Designing a nanobody against a Saccharospirillum HPt domain

The target is an HPt domain-containing protein from Saccharospirillum: MTADQPDQHLDDAALTDLRDLLEDDFSDLIETFLGDARERYTELVALNQHPEPDAQTVRGTAHSFKGSCLNVGVTRLAQLCRRLEEMANADQLDSVDSLLADIGTELTEVERLLRSQYL

The starting nanobody, numbered sequentially along its chain, is: QVQLVESGGGLVQAGGSLRLSCAASGSIISSLPMGWYRQAPGKQRELVAVILSSGITNYADSVEGRSTISSDNAKNTVYLQLSSLKPEDTAVYYCNALKWDADAPGGIVSYWGQGTQVTVSS

A model of the two together, with the target as the first chain:
């Protein structure tokens, strides 16, 4: 059983609160988040092309990406970004390919869910 | 989709310089990480330089201090300036762009040019 997912993909209460607060501006917030997330992820993949990725840049990008996820209630993706930030802090970037793949997969799922449930 | 065309390669003496160009179409380069890679005969393709959409640049150790990656957004073109060239820099040089595509494995599609030959003699 793979049901041990410690966090849900989305914090629906947080997203509902944001939608109630922002009203007509909510969809723009979500589209901006998705655009920024795609850009941050693509940069992480590019950084990981270096055989010894620049840990400070990876850490900063992961930290910013995590913060953006938390601000809108995208909790599982935030956890994955936190793990990447921790690996960069520990200079353990030799084998982050699988974590980056997980981040990409989760971002794809997050976009699908946000579009179907909130947009 | 994204098309990349490299130019500027050629034969050059050791100690010389070249500027490689990568003209892009089908997407705006300021929104994509762009890079240069090279492949010498019998070797694996290796990173030379990358420029992020944020403007941050990153270089392989073998060319750091001897290369500069840059972009001209008006021409939708990325450049690689190589200087103090050595025979070991002889390779086919490839331009690369990474783009988000939700349908691709891992969400990323790589686009590659056909390459430009750089040959450093002596």
């Amino acid at each position: 059983m793979t049901a041990d997912q410690p966090d849900q993909h989305l914090d629906d209460a947080a997203l509902t609160d944001l939608r109630d607060l922002l009203e007509d501006d909510f969809s723009d917030l979500i589209e901006t988040f998705l655009g920024d997330a795609r850009e941050r992820y693509t940069e992480l993949v590019a950084l990981n092309q270096h055989p010894e990725p620049d840990a400070q840049t990876v850490r900063g990008t992961a930290h910013s990406f995590k913060g953006s996820c938390l601000n809108v209630g995208v909790t599982r993706l935030a956890q994955l970004c936190r793990r990447l930030e921790e690996m960069a802090n520990a200079d353990q970037l030799d084998s982050v390919d699988s974590l980056l793949a997980d981040i990409g997969t989760e971002l794809t799922e997050v976009e699908r869910l946000l579009r179907s449930q909130y947009l | 989709q994204v098309q990349l065309v490299e130019s500027g390669g050629g034969l050059v003496q050791a100690g010389g310089s070249l500027r490689l160009s990568c003209a892009a179409s089908g997407s705006i380069i300021s929104s994509l990480p762009m890079g240069w890679y090279r492949q010498a005969p019998g070797k694996q393709r290796e990173l030379v330089a990358v420029i992020l959409s944020s403007g941050i640049t990153n270089y392989a150790d073998s060319v750091e201090g001897r290369s500069t990656i840059s972009s001209d957004n008006a021409k939708n073109t990325v450049y690689l300036q190589l200087s103090s060239l050595k025979p070991e820099d002889t390779a086919v040089y490839y331009c690369n762009a990474l783009k988000w595509d939700a349908d691709a494995p891992g969400g990323i599609v790589s686009y590659w040019g056909q390459g430009t030959q750089v040959t450093v003699s002596s």

Every structure and binding verdict here comes from prediction rather than experiment.

What does P33→N + S53→R do to the nanobody? Its P33 rests on target T42, E43 and A46, while S53 hydrogen-bonds to target E39 and E43. Result: the mutant is expected to be a far weaker binder, with no reliable placement. Arginine could complement the glutamates, but its bulk or the polar replacement for proline may outweigh that.

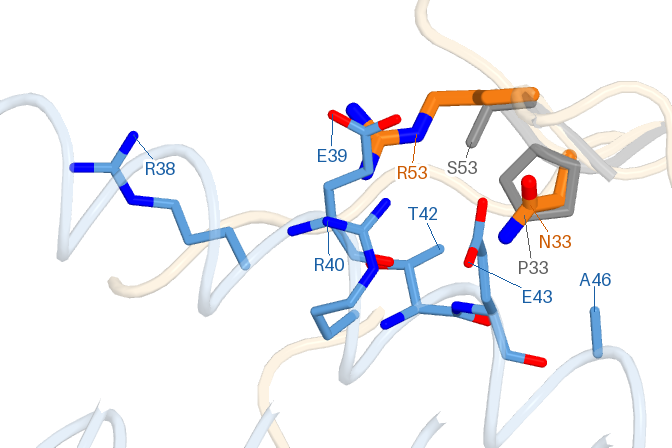
P33→N + S53→R overlaid on the parent's pose near target E39, T42 and E43, with old side chains gray, new ones orange and target residues blue. These views use one predicted model apiece and draw its polar contacts as dashes; the text goes by what most predictions agree on, which may be fewer bonds.

How about S53→H + W100→K? Alongside the serine, this replaces a CDR3 tryptophan lying against target R38, Y41, L107 and T108. Result: binding is much less likely, by the model. No convincing complex forms, perhaps because lysine covers less surface and brings positive charge near R38.

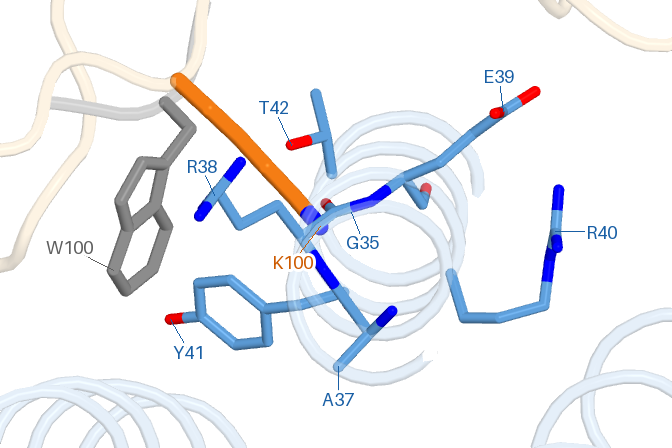
W100→K overlaid on the parent's pose, near target R38 and Y41.

Next, what of L52→F + G106→I? Binder L52 touches target E43 and L47, and G106 makes a backbone hydrogen bond to target Y41. Result: the pair is expected to hurt badly, leaving the binding position uncertain. Both substitutions add bulk, and isoleucine may also restrict a backbone shape that glycine allows.

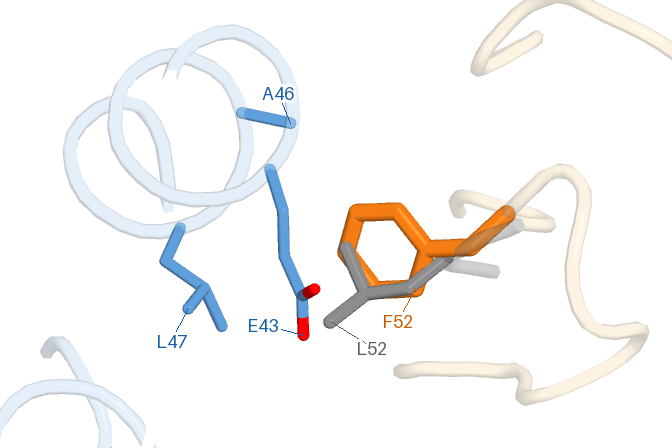
L52→F beside target E43, A46 and L47.

What happens with P33→I + L52→A? The original proline and leucine flank target E43, reaching A46 and L47 respectively. Result: a much weaker binder is expected, and the model cannot settle on a pose. Both replacements are nonpolar, so fit probably matters as well as hydrophobicity.

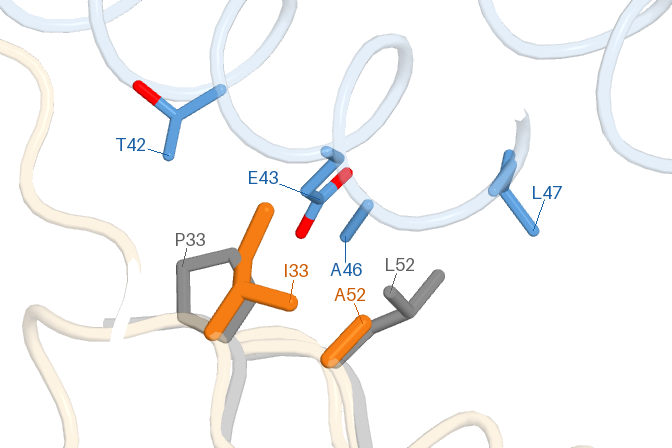
P33→I + L52→A overlaid on the parent's pose, near target T42, E43, A46 and L47.

How does P33→E + S53→G fare? Both original side chains meet target E43, one by packing and one by hydrogen bonding. Result: the model finds binding far less likely. E33 keeps the proline's partners but puts negative charge beside E43, while G53 only grazes that residue. Repulsion and lost hydrogen bonds plausibly both contribute.

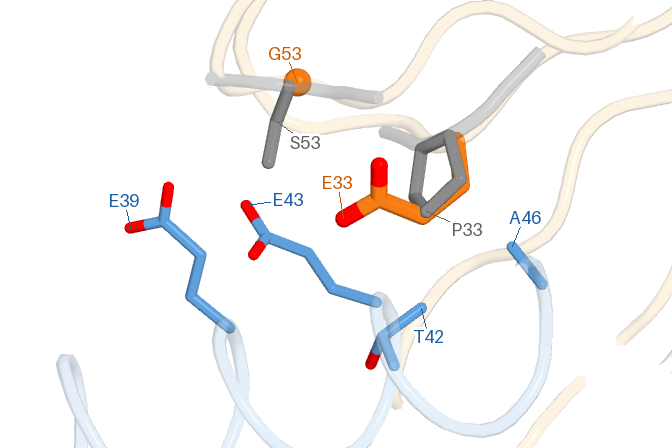
P33→E + S53→G near target E39, T42, E43 and A46.

And W100→D + G106→K? These CDR3 positions share target Y41, touching it through the tryptophan side chain and the glycine backbone. Result: this is expected to hurt greatly, and no dependable pose emerges. Aspartate might pair with target R38, but seems too short to replace the ring's broad contact.

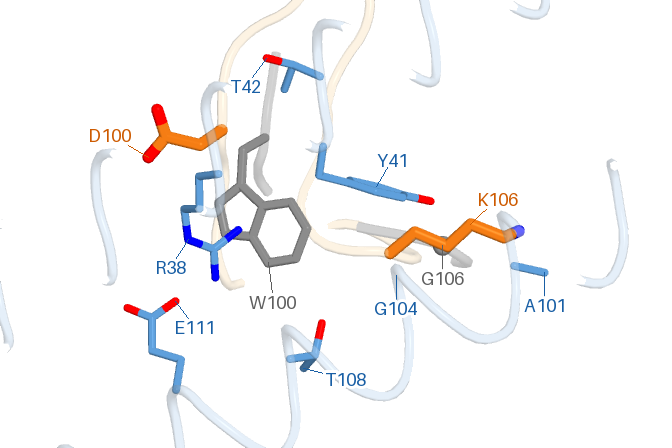
W100→D + G106→K near target R38, Y41 and T108.

What does S53→N + L98→Y change? The serine bonds to the target's two glutamates, and binder L98 sits against target V45 and A46. Result: the mutant is expected to be a weaker binder. N53 packs against E39 and E43, with only a backbone hydrogen bond to E43, and Y98 additionally reaches target Q49. The contacts alone don't explain the decline.

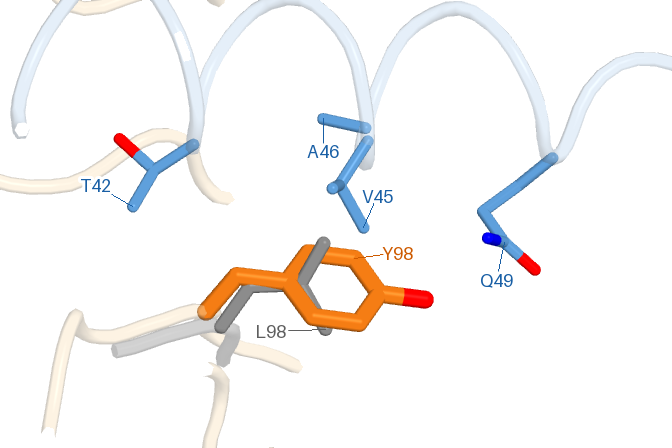
L98→Y beside target V45, A46 and Q49.

How does the model treat L52→W + L98→N? These leucines cover target E43 and L47, and V45 and A46, respectively. Result: it rates binding much less likely and finds no trustworthy arrangement. Tryptophan may crowd its site, while polar asparagine seems ill suited to a nonpolar patch.

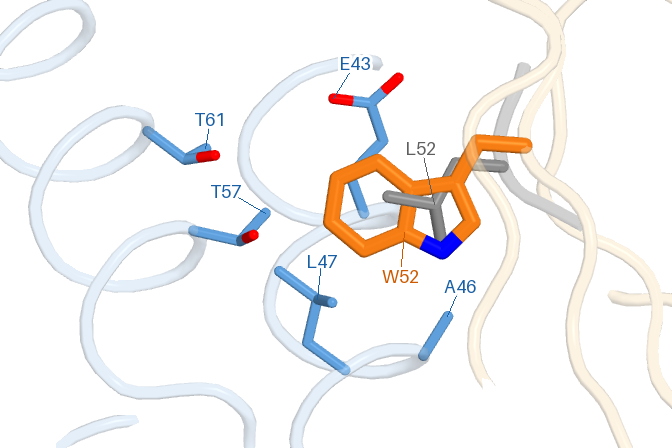
L52→W overlaid on the parent's pose, near target E43, L47 and T57.

What about S53→G + L98→E? This exchanges the serine at target E39 and E43 and the leucine at target V45 and A46. Result: expect a far weaker binder, without a well-defined pose. Glycine has no side chain to offer, and burying glutamate against valine and alanine is probably costly.

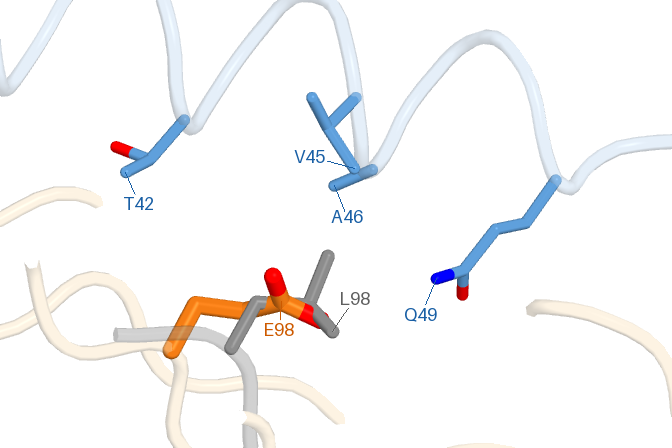
L98→E beside target V45, A46 and Q49.

Where does S53→I + N58→V lead? Besides the hydrogen-bonding serine, it replaces a CDR2 asparagine that only brushes target H50 and D54. Result: the mutant is expected to be a stronger binder and becomes the parent. I53 packs against E39 and E43, with a backbone hydrogen bond to E43, while V58 grazes target L47 and H50. Isoleucine may suit the glutamates' carbon stems, but N53 had the same contacts, so the gain could belong to either substitution.

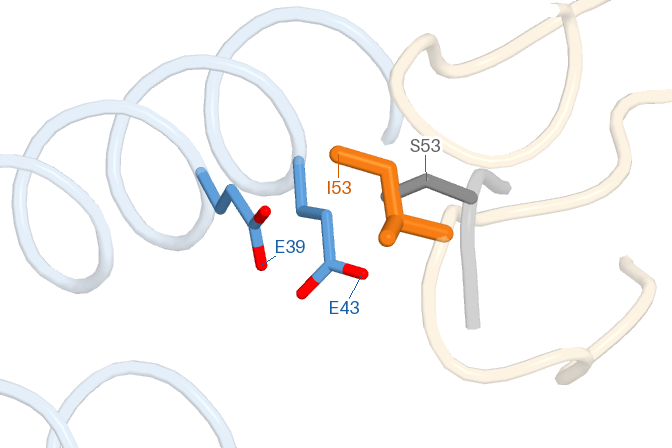
S53→I beside target E39 and E43.

What follows from A102→E + I108→V? Binder A102 skims target T108, and I108 lies on target Y41, T42 and V45. Result: the pair is expected to help, and both substitutions carry forward. V108 keeps all those partners, and binder N96 gains a hydrogen bond to target Q49. A subtle reseating may offset E102's proximity to the like-charged target E111.

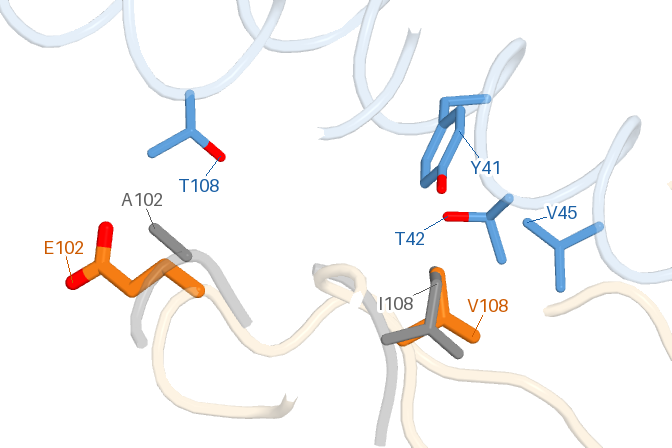
A102→E + I108→V near target Y41, T42, V45 and T108.

How does L52→P + V108→I compare? The leucine meets target E43 and L47, and the valine target Y41, T42 and V45. Result: binding becomes far less likely, by the model, and the pose is unresolved. Earlier parents accommodated I108, so suspicion falls on proline, which could distort CDR2.

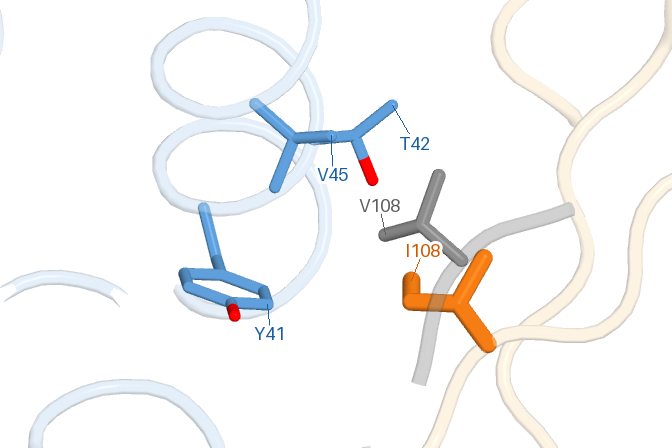
V108→I beside target Y41, T42 and V45.

What is the effect of I28→D + W100→Y? Binder I28 has no consistent target contact, and W100 now touches target R38, Y41 and L107. Result: a stronger binder is expected, making this the new parent. Y100 keeps those partners and D28 stays out of steady contact. The smaller ring may fit better, though the contacts don't reveal which substitution matters.

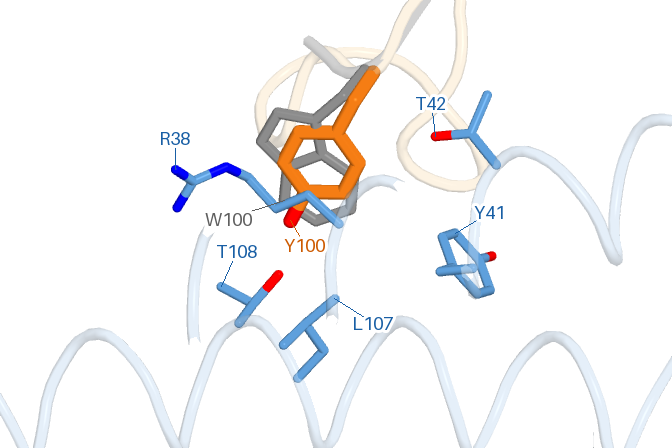
W100→Y among target R38, Y41 and L107.

What comes of V58→Y + Y100→L? In this parent, V58 rests on target D54 and T57, and Y100 on target R38, Y41 and L107. Result: the change is expected to hurt severely, with no credible docking. Tyrosine may be too large at 58, or leucine too short at 100.

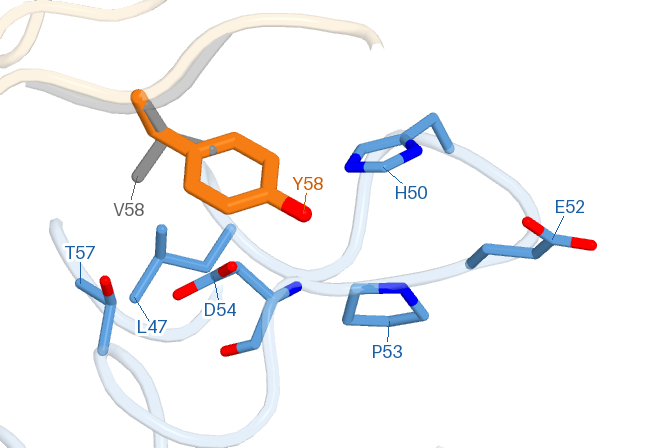
V58→Y overlaid on the parent's pose, near target H50, D54 and T57.

And L98→I + Y100→R? The leucine now contacts target V45, A46 and Q49, while the tyrosine covers target R38, Y41 and L107. Result: predicted binding is about the same, so the parent stays. I98 adds target T42, which binder V108 loses. R100 keeps the tyrosine's partners and hydrogen-bonds to target T108 and the backbone of target G104. Its long chain and flat tip may stand in for a ring, suggesting that positive charge alone did not explain the lysine mutant.

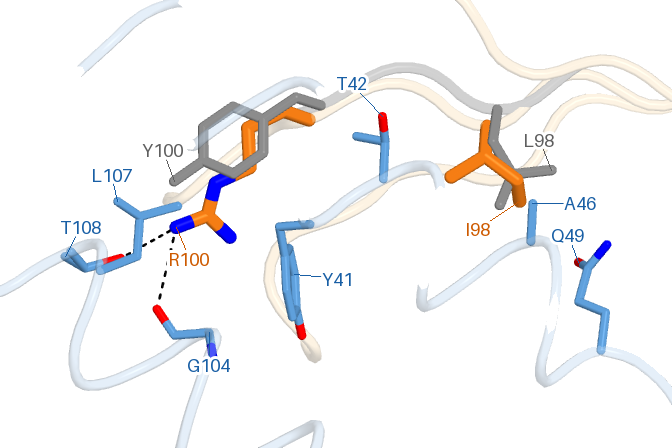
L98→I + Y100→R near target Y41, T42, G104 and T108.

The best design combines I28→D + S53→I + N58→V + W100→Y + A102→E + I108→V and is expected to be a much stronger binder than the start, with a confidently modelled interface: QVQLVESGGGLVQAGGSLRLSCAASGSDISSLPMGWYRQAPGKQRELVAVILISGITVYADSVEGRSTISSDNAKNTVYLQLSSLKPEDTAVYYCNALKYDEDAPGGVVSYWGQGTQVTVSS

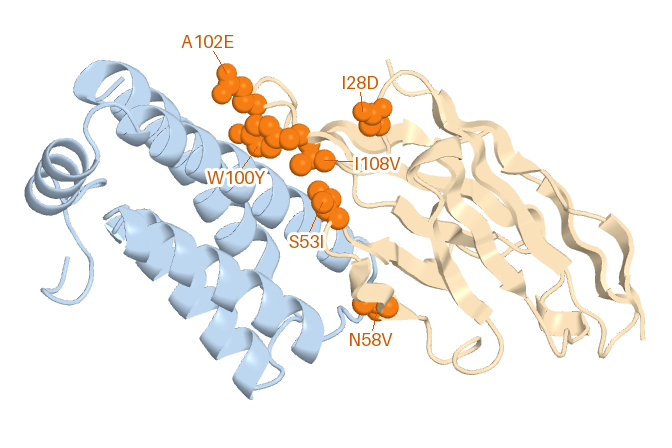
The final complex, with the target pale blue, the binder pale orange and side chains that differ from the start as orange spheres.

The predictions favor close, largely nonpolar packing along the target helix running from R38 to L47. On the binder, that means keeping P33 against target T42, E43 and A46, and L52 against E43 and L47. They favor isoleucine at binder 53 over the target's glutamates, valine at 58, leucine or isoleucine at 98 over target V45 and A46, and valine at 108. Binder position 100 appears to need a large side chain with a flat group, such as tyrosine, tryptophan or arginine, against target R38, Y41 and L107.

Hydrogen bonds complete the modelled interface: binder Y37 and N96 to target Q49, the binder's 53 and 54 backbones to target E43, and its G106 backbone to target Y41. The predictions disfavor replacing binder P33, L52 or G106, putting a polar or charged side chain at 98, and shortening 100 to leucine or aspartate. Because substitutions always came in pairs, each of these preferences is an inference.